Tracing side-chain changes in a minibinder for an archaeal HAD hydrolase-like protein

The starting design is a helical minibinder of 92 residues that sits mostly against loops of its target, an archaeal HAD hydrolase-like protein. All structures and binding outcomes here are computed, not measured.

Target sequence: MNTKVVALDIYGTLLPTKGNNIPRKGLESFLNNCKSEELILCTCSDGKIQEVKNDLLEAGIDLKCFNKYFEMPRQSADFIKQPKDPTIILNYYNLSPEELTVIGDREERDIAYARELGCNTILVPEYKIPEDKDNFDLSKLEIK

Starting design: MSFDELLAEWDRADEDEPERMEAVMRAMIAQGTVAQAAEAFRRLSRYAYYYEGSDKPSPEDKREYRALLRRIGEKALGNPEAAELYREFFLQ

Predicted complex (target, then binder):
Amino acid sequence: MNTKVVALDIYGTLLPTKGNNIPRKGLESFLNNCKSEELILCTCSDGKIQEVKNDLLEAGIDLKCFNKYFEMPRQSADFIKQPKDPTIILNYYNLSPEELTVIGDREERDIAYARELGCNTILVPEYKIPEDKDNFDLSKLEIK
Amino acid sequence: MSFDELLAEWDRADEDEPERMEAVMRAMIAQGTVAQAAEAFRRLSRYAYYYEGSDKPSPEDKREYRALLRRIGEKALGNPEAAELYREFFLQ
């Protein structure tokens, strides 16, 4: 395994974009698997750090499982179509790109630039609401 | 319909159902306490980023969502956290 750090998008990936903050299926197992692999977890969210922490607490998630909470700059009014900058994370942890895995639900915002830099990337379907339309299971993700 | 039922109904409205979403938002404006409006404002402003970036709603739908969101935020101004969020979203 080359990955040392996993950067996690929050809304649409771990928590829903709408509705109550019910953690996505398999989130607890996924976090436990990462811990057993001795991976460092960080957040990589457009949300303000305090709001992300409040929402994760509401979802019953231990905030100590994330080593660092990164708040990504909102570059313009149309920021959701512009890439997040994973070099902030690479520099913080002194990583080569292959040592970072980026997980998110939006190809343009979360994935494309990280992939271009040589990071490992995992695109997941958007977790819109806690019910009905979400069959995705985070525990089945494989970190390389 | 209670305010909690309005929030649940709003959650079920998808980005390709702007009229359904807007009708619920108008009902939220018409009723509810400052605290209820503050909770709605927090949820709906978070979603605004995704709605504005989606290709499904028209530019008019996006403008209407923002207008209704502003009205909910104005109702919530008695709550300090909502007032701070309102300032950030609309006054910067």

Binder helix 3 supplies much of the interface: Arg46 and Tyr50 lie against target Tyr11, Tyr47 against target Lys18, and Tyr49 against target Arg74 and Phe79. Binder Trp10 and Ala13 hydrogen-bond through their backbones to the same Lys18, while binder Glu88 pairs with target Lys48. Each step alters the working design, meaning the best one so far.

Step 1 makes the mutant A13L/Y47R, and predicted binding is diminished. Binder Leu13 retains the backbone bond to target Lys18. Arg47 adds a hydrogen bond to target Thr17 and a salt bridge to target Glu126, but approaches the positive target Lys128, which loses its pairing with binder Glu15. Repulsion may outweigh the gains, though the leucine could also be responsible.

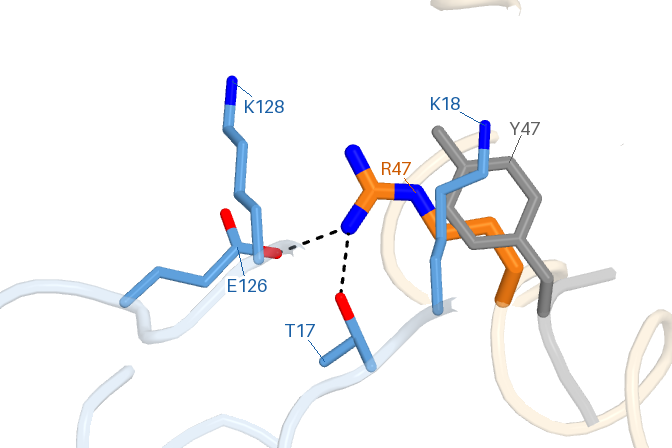
Y47R beside target Thr17, Lys18, Glu126 and Lys128, with the old side chain gray, the new one orange and target residues blue. Here and below, any dashes link polar atoms that lie close in one sampled model; the description keeps to bonds found in a majority of the models.

In step 2, the predicted consequence of W10F/Y47K is greatly weakened binding. The binder's Trp10 and Tyr47 both rested against target Lys18, and aromatic rings suit a lysine's long hydrocarbon stem. The variant cannot be placed reliably, so its contacts offer no explanation.

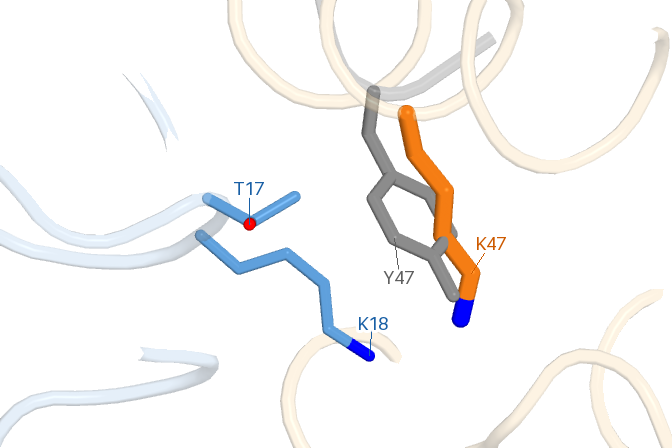
Y47K with target Thr17 and Lys18.

Introduced in step 3, A13L/Y47F is a setback for modelled binding. Both binder positions keep their contacts with target Lys18, leaving the loss unexplained. Either the missing hydroxyl or the bulkier loop residue could matter.

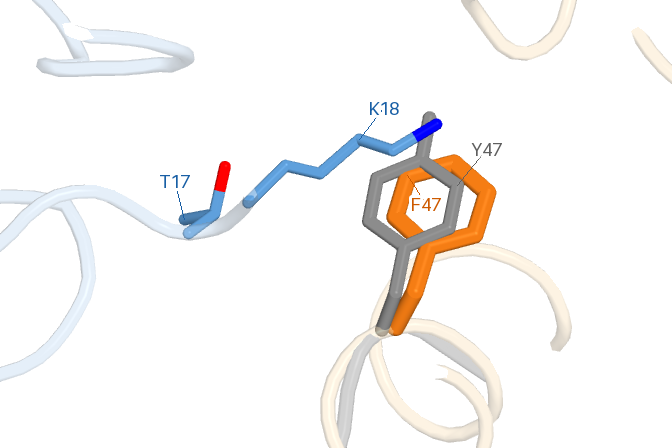
Y47F with target Thr17 and Lys18.

Once E52D is made in step 4, binding is expected to increase. Glu52, on binder helix 3, had no stable partner, whereas the shorter aspartate hydrogen-bonds to the backbone of target Ile80. Some contacts elsewhere lapse, but binder Arg46 gains a bond to the target's Pro16 backbone and binder Tyr50 to target Asp105, suggesting a better-seated helix. The change is carried forward.

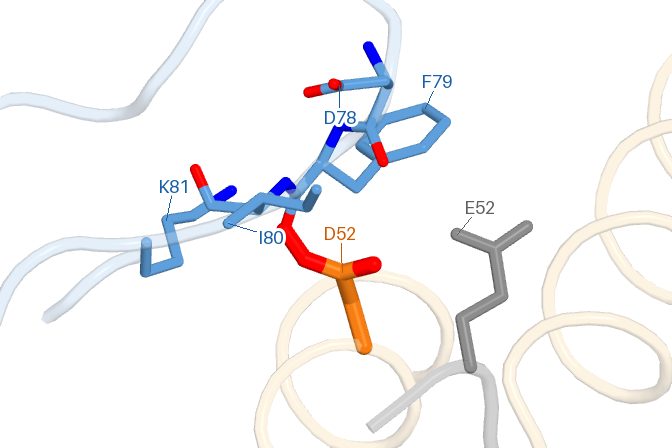
E52D with target Asp78, Phe79, Ile80 and Lys81.

Engineered into the working design in step 5, D52E/D61H loosens predicted binding. Restoring glutamate forfeits the bond to target Ile80, and binder Tyr50 loses its bond to target Asp105. Binder position 61 makes no lasting contact either way, so the reversal is the likelier cause.

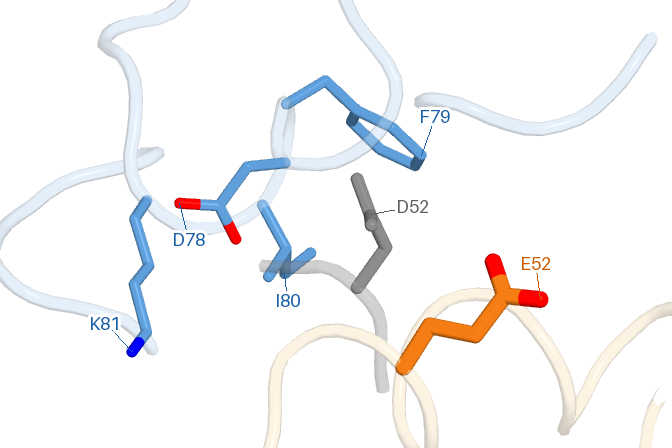
D52E with target Asp78, Phe79, Ile80 and Lys81.

For step 6, the model estimates that R46F sharply diminishes binding. Binder Arg46 hydrogen-bonded to target Asn21 and the Pro16 backbone, and formed a salt bridge with target Asp55. Phenylalanine touches target Tyr11 and Gly47 but cannot replace those polar links. The binder shifts, as though it has lost an anchor.

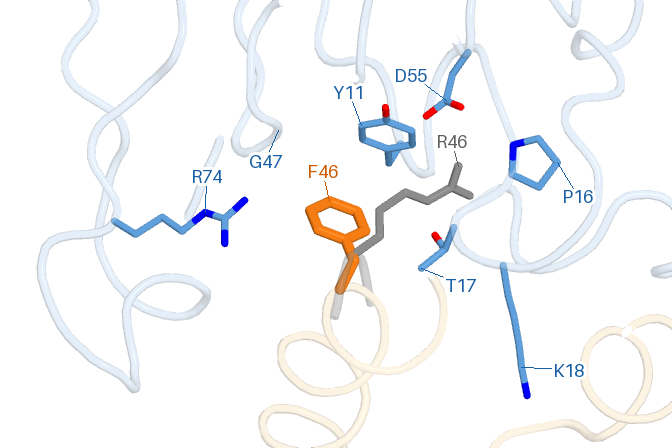
R46F amid target residues including Tyr11, Pro16, Gly47 and Asp55.

Step 7 gives the mutant D52V, with computed binding reduced. Valine leans on target Phe79 and Lys81, but its side chain cannot bond to the target's Ile80 backbone. Nonpolar contact seems a poor substitute here.

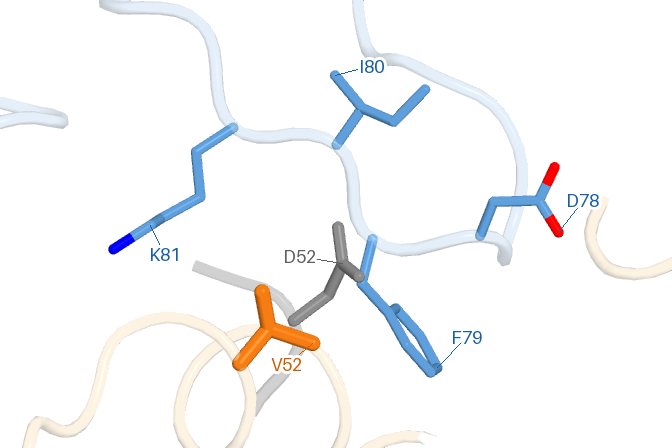
D52V with target Asp78, Phe79, Ile80 and Lys81.

The expected result of Y49L, in step 8, is roughly preserved binding. The binder trades a ring against target Arg74 for a leucine against target Asp46, so the ring appears dispensable. With no clear gain, the working design stays as it is.

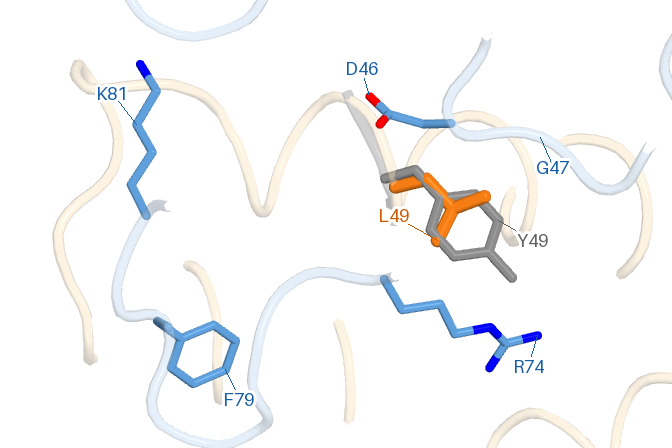
Y49L amid target residues including Asp46 and Arg74.

Brought in at step 9, A13E/Y49E sets predicted binding back. Binder Glu13 keeps the backbone bond to target Lys18, and binder Glu49 touches target Gly47 and pairs with target Arg74. However, binder Glu88 loses its salt bridge to target Lys48, and binder Arg66 nears the like-charged Arg74. The new ion pair may not repay these costs.

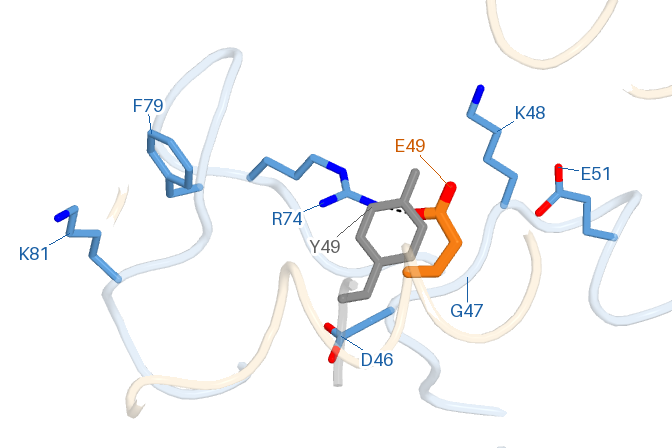
Y49E amid target residues including Gly47, Lys48 and Arg74.

With Y49R/D55P in step 10, binding is expected to rise. Binder Arg49 reaches target Glu51 for a salt bridge, despite lying near target Arg74. In the binder's loop, Pro55 removes a negative charge beside target Glu108 and only grazes that residue. New attraction, relieved repulsion or both could explain the gain, and both changes are kept.

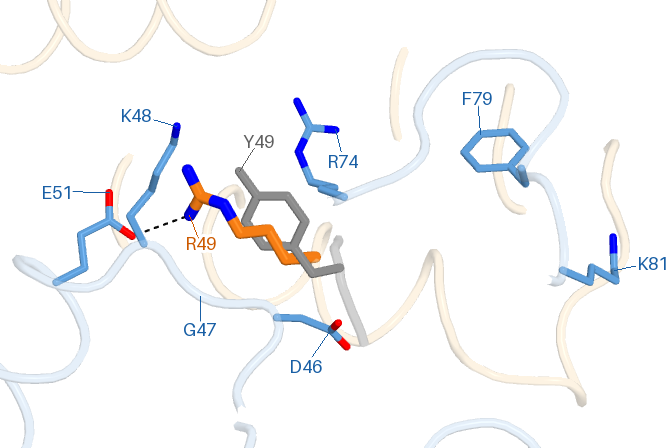
Y49R amid target residues including Glu51 and Arg74.

Built into this design in step 11, K62E greatly loosens modelled binding. Lys62, on binder helix 4, lay against target Phe79 and near target Lys81. Reversing its charge looks attractive on paper, yet glutamate finds no stable partner and the binder moves. The lysine's packing may have mattered more than its repulsion.

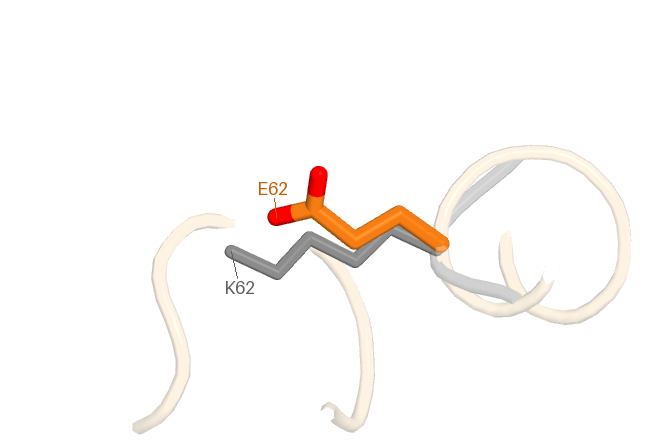
K62E, with the old binder overlaid on the new pose and no target residue near enough to draw.

In step 12, the model estimates that D11E/R66Q cuts binding severely. Binder Asp11 rested on target Lys18, while the longer glutamate meets target Ile129 instead. Binder position 66 has no persistent contact before or after. Leaving Lys18 is a plausible cause, but the changes are not separated.

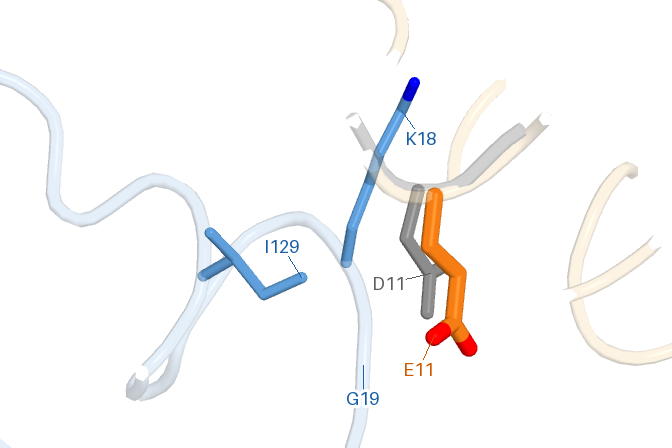
D11E with target Lys18, Gly19 and Ile129.

Step 13 produces the mutant A8R/Y50K, and predicted binding is enhanced. Like the tyrosine, binder Lys50 lies against target Thr17 and Arg106, but it turns the hydrogen bond with target Asp105 into a salt bridge and bonds to the target's Tyr11 backbone. These links probably outweigh the nearby charge of Arg106. Binder position 8 holds no regular contact, though an indirect effect is possible. Both changes join the working design.

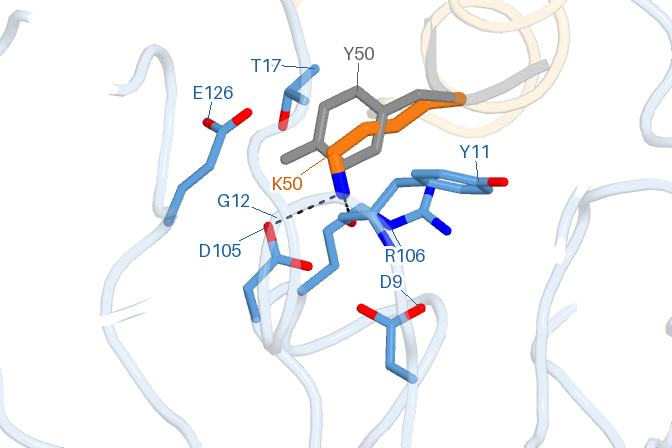
Y50K amid target residues including Tyr11, Thr17, Asp105 and Arg106.

The computed consequence of R42I/R63Y in step 14 is much weaker binding. Binder Arg42 only brushed target Asp55, while binder Arg63 paired with target Asp78. Neither uncharged replacement engages the target, and the binder adopts a different pose. The loss cannot be assigned to either change alone.

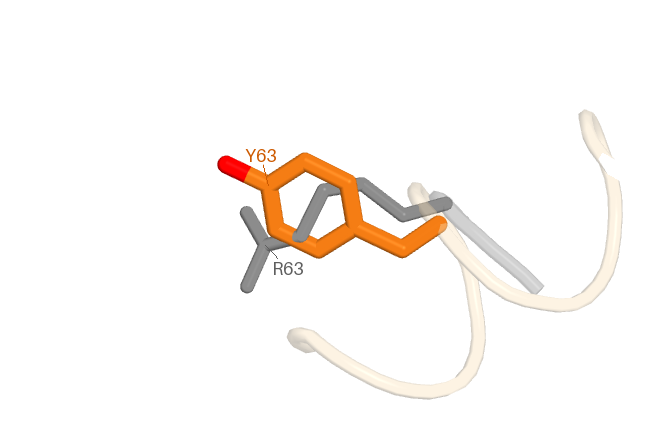
R63Y, with the old binder overlaid on the new pose and no target residue near enough to draw.

Introduced in step 15, D11P/R63K is a large setback for predicted binding. Binder Lys63 fails to keep the bridge to target Asp78. Pro11 touches target Lys18 and Ile129, but the binder shifts and its Trp10 and Ala13 lose their backbone bonds to Lys18. Proline may distort the end of helix 1, and new salt bridges nearby apparently do not compensate.

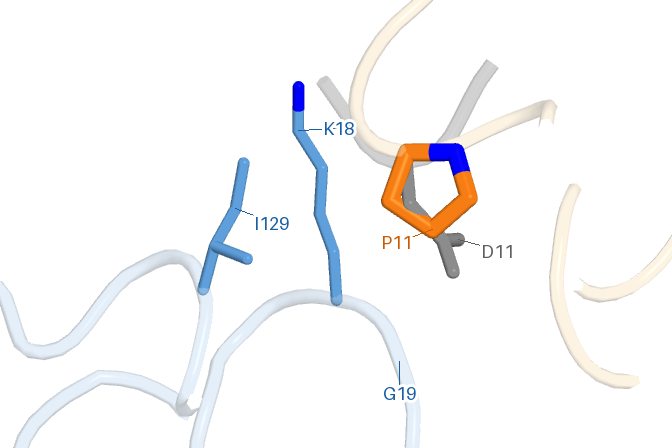
D11P with target Lys18, Gly19 and Ile129.

Once R63E is made in step 16, binding is expected to stay about level. Binder Glu63 gives up target Asp78 and settles against target Phe79, while binder Arg49 regains its pairing with target Glu51. Losing the Asp78 bridge alone therefore seems unlikely to explain the previous two results. The change is not kept.

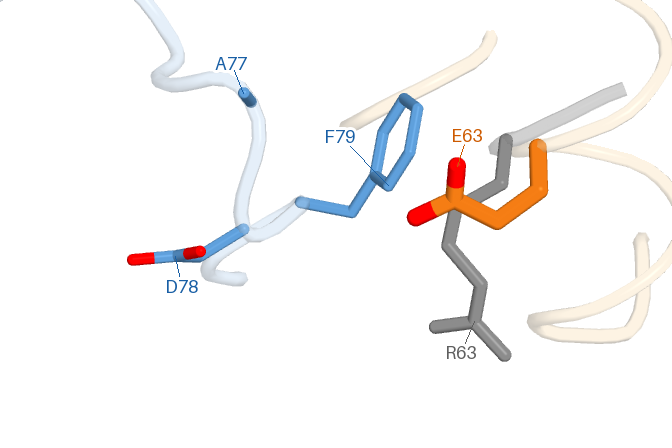
R63E with target Ala77, Asp78 and Phe79.

Placed in binder helix 5 in step 17, E88D roughly preserves modelled binding. The shorter acid loses its packing against target Lys48 but keeps the salt bridge, suggesting that charge matters more than length. The working design retains Glu88.

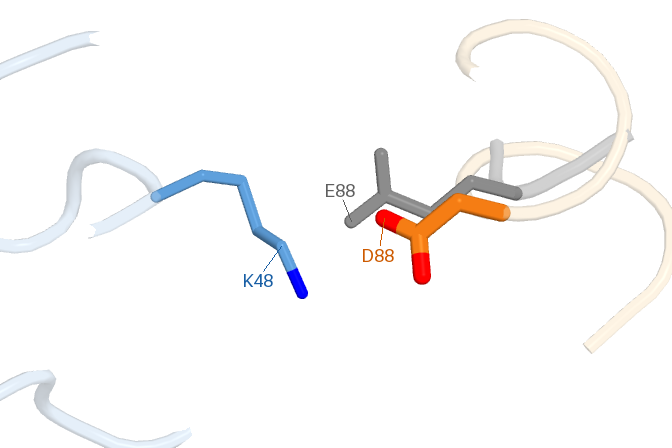
E88D with target Lys48.

For step 18, the model estimates that K50Y/L85Q diminishes binding. Binder Tyr50 adds packing against target Tyr11 and Glu126, but loses the bond to the Tyr11 backbone and offers target Asp105 only a hydrogen bond. Binder position 85 has no settled contact either way. Since binder Arg8 remains, this supports Lys50 as the source of the earlier gain without proving it.

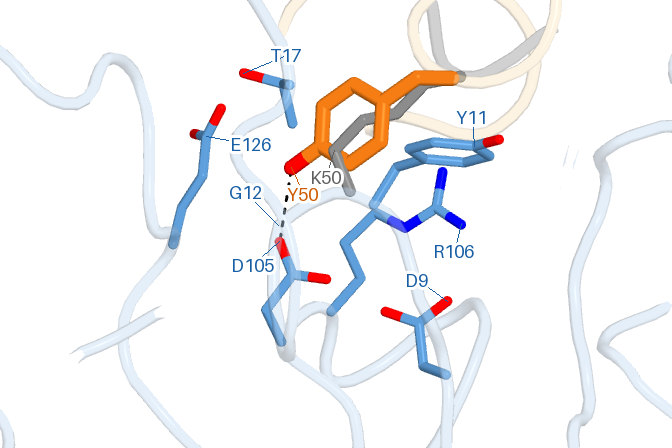
K50Y amid target residues including Tyr11, Asp105, Arg106 and Glu126.

Step 19 yields the mutant G53R, and predicted binding falls. Binder Gly53 just skimmed target Gln75 and Arg106. Arginine presses against target Arg109 and approaches target Arg74, so repulsion probably outweighs the added contact. Glycine stays.

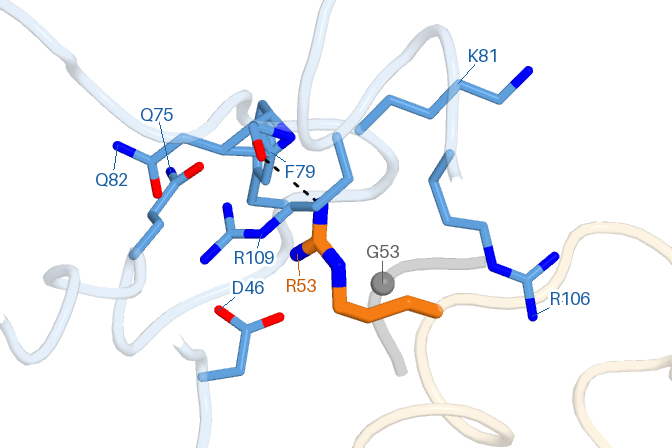
G53R amid target residues including Gln75, Arg106 and Arg109.

The best design overall comes from step 13 and carries A8R/Y49R/Y50K/E52D/D55P. It is predicted to bind far better than the start, with a confidently modelled interface.

Final design: MSFDELLREWDRADEDEPERMEAVMRAMIAQGTVAQAAEAFRRLSRYARKYDGSPKPSPEDKREYRALLRRIGEKALGNPEAAELYREFFLQ

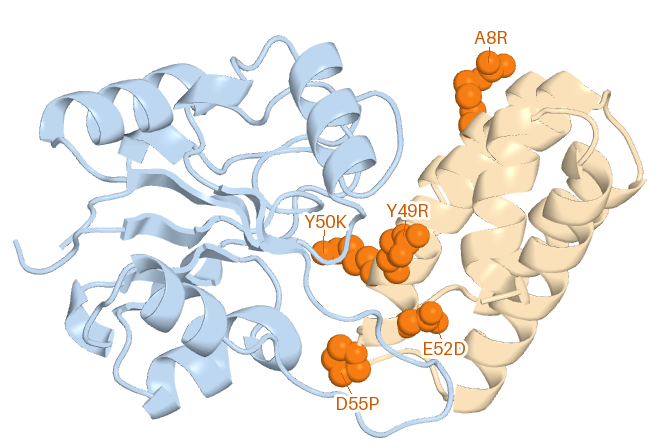
The final complex, with the target pale blue, the binder pale orange and side chains that differ from the start as orange spheres.

The predictions favor a binder whose helix 3 offers well-placed polar groups: arginine at 46 for target Asp55, Asn21 and the nearby backbone, probably lysine at 50 for target Asp105, and aspartate rather than glutamate or valine at 52. Binder position 49 tolerates leucine, and arginine there is favored together with proline at 55. Around target Lys18, they favor keeping binder Trp10, Asp11, Ala13 and Tyr47, although these were only changed in combinations. Binder Lys62 is worth retaining, while position 63 accepts glutamate and position 88 either acid.

The predictions argue against phenylalanine at binder position 46, glutamate at 62, arginine at 53 and probably proline at 11. This target presents positive and negative charges close together, so a new salt bridge is best judged alongside its neighbors and the contacts it displaces.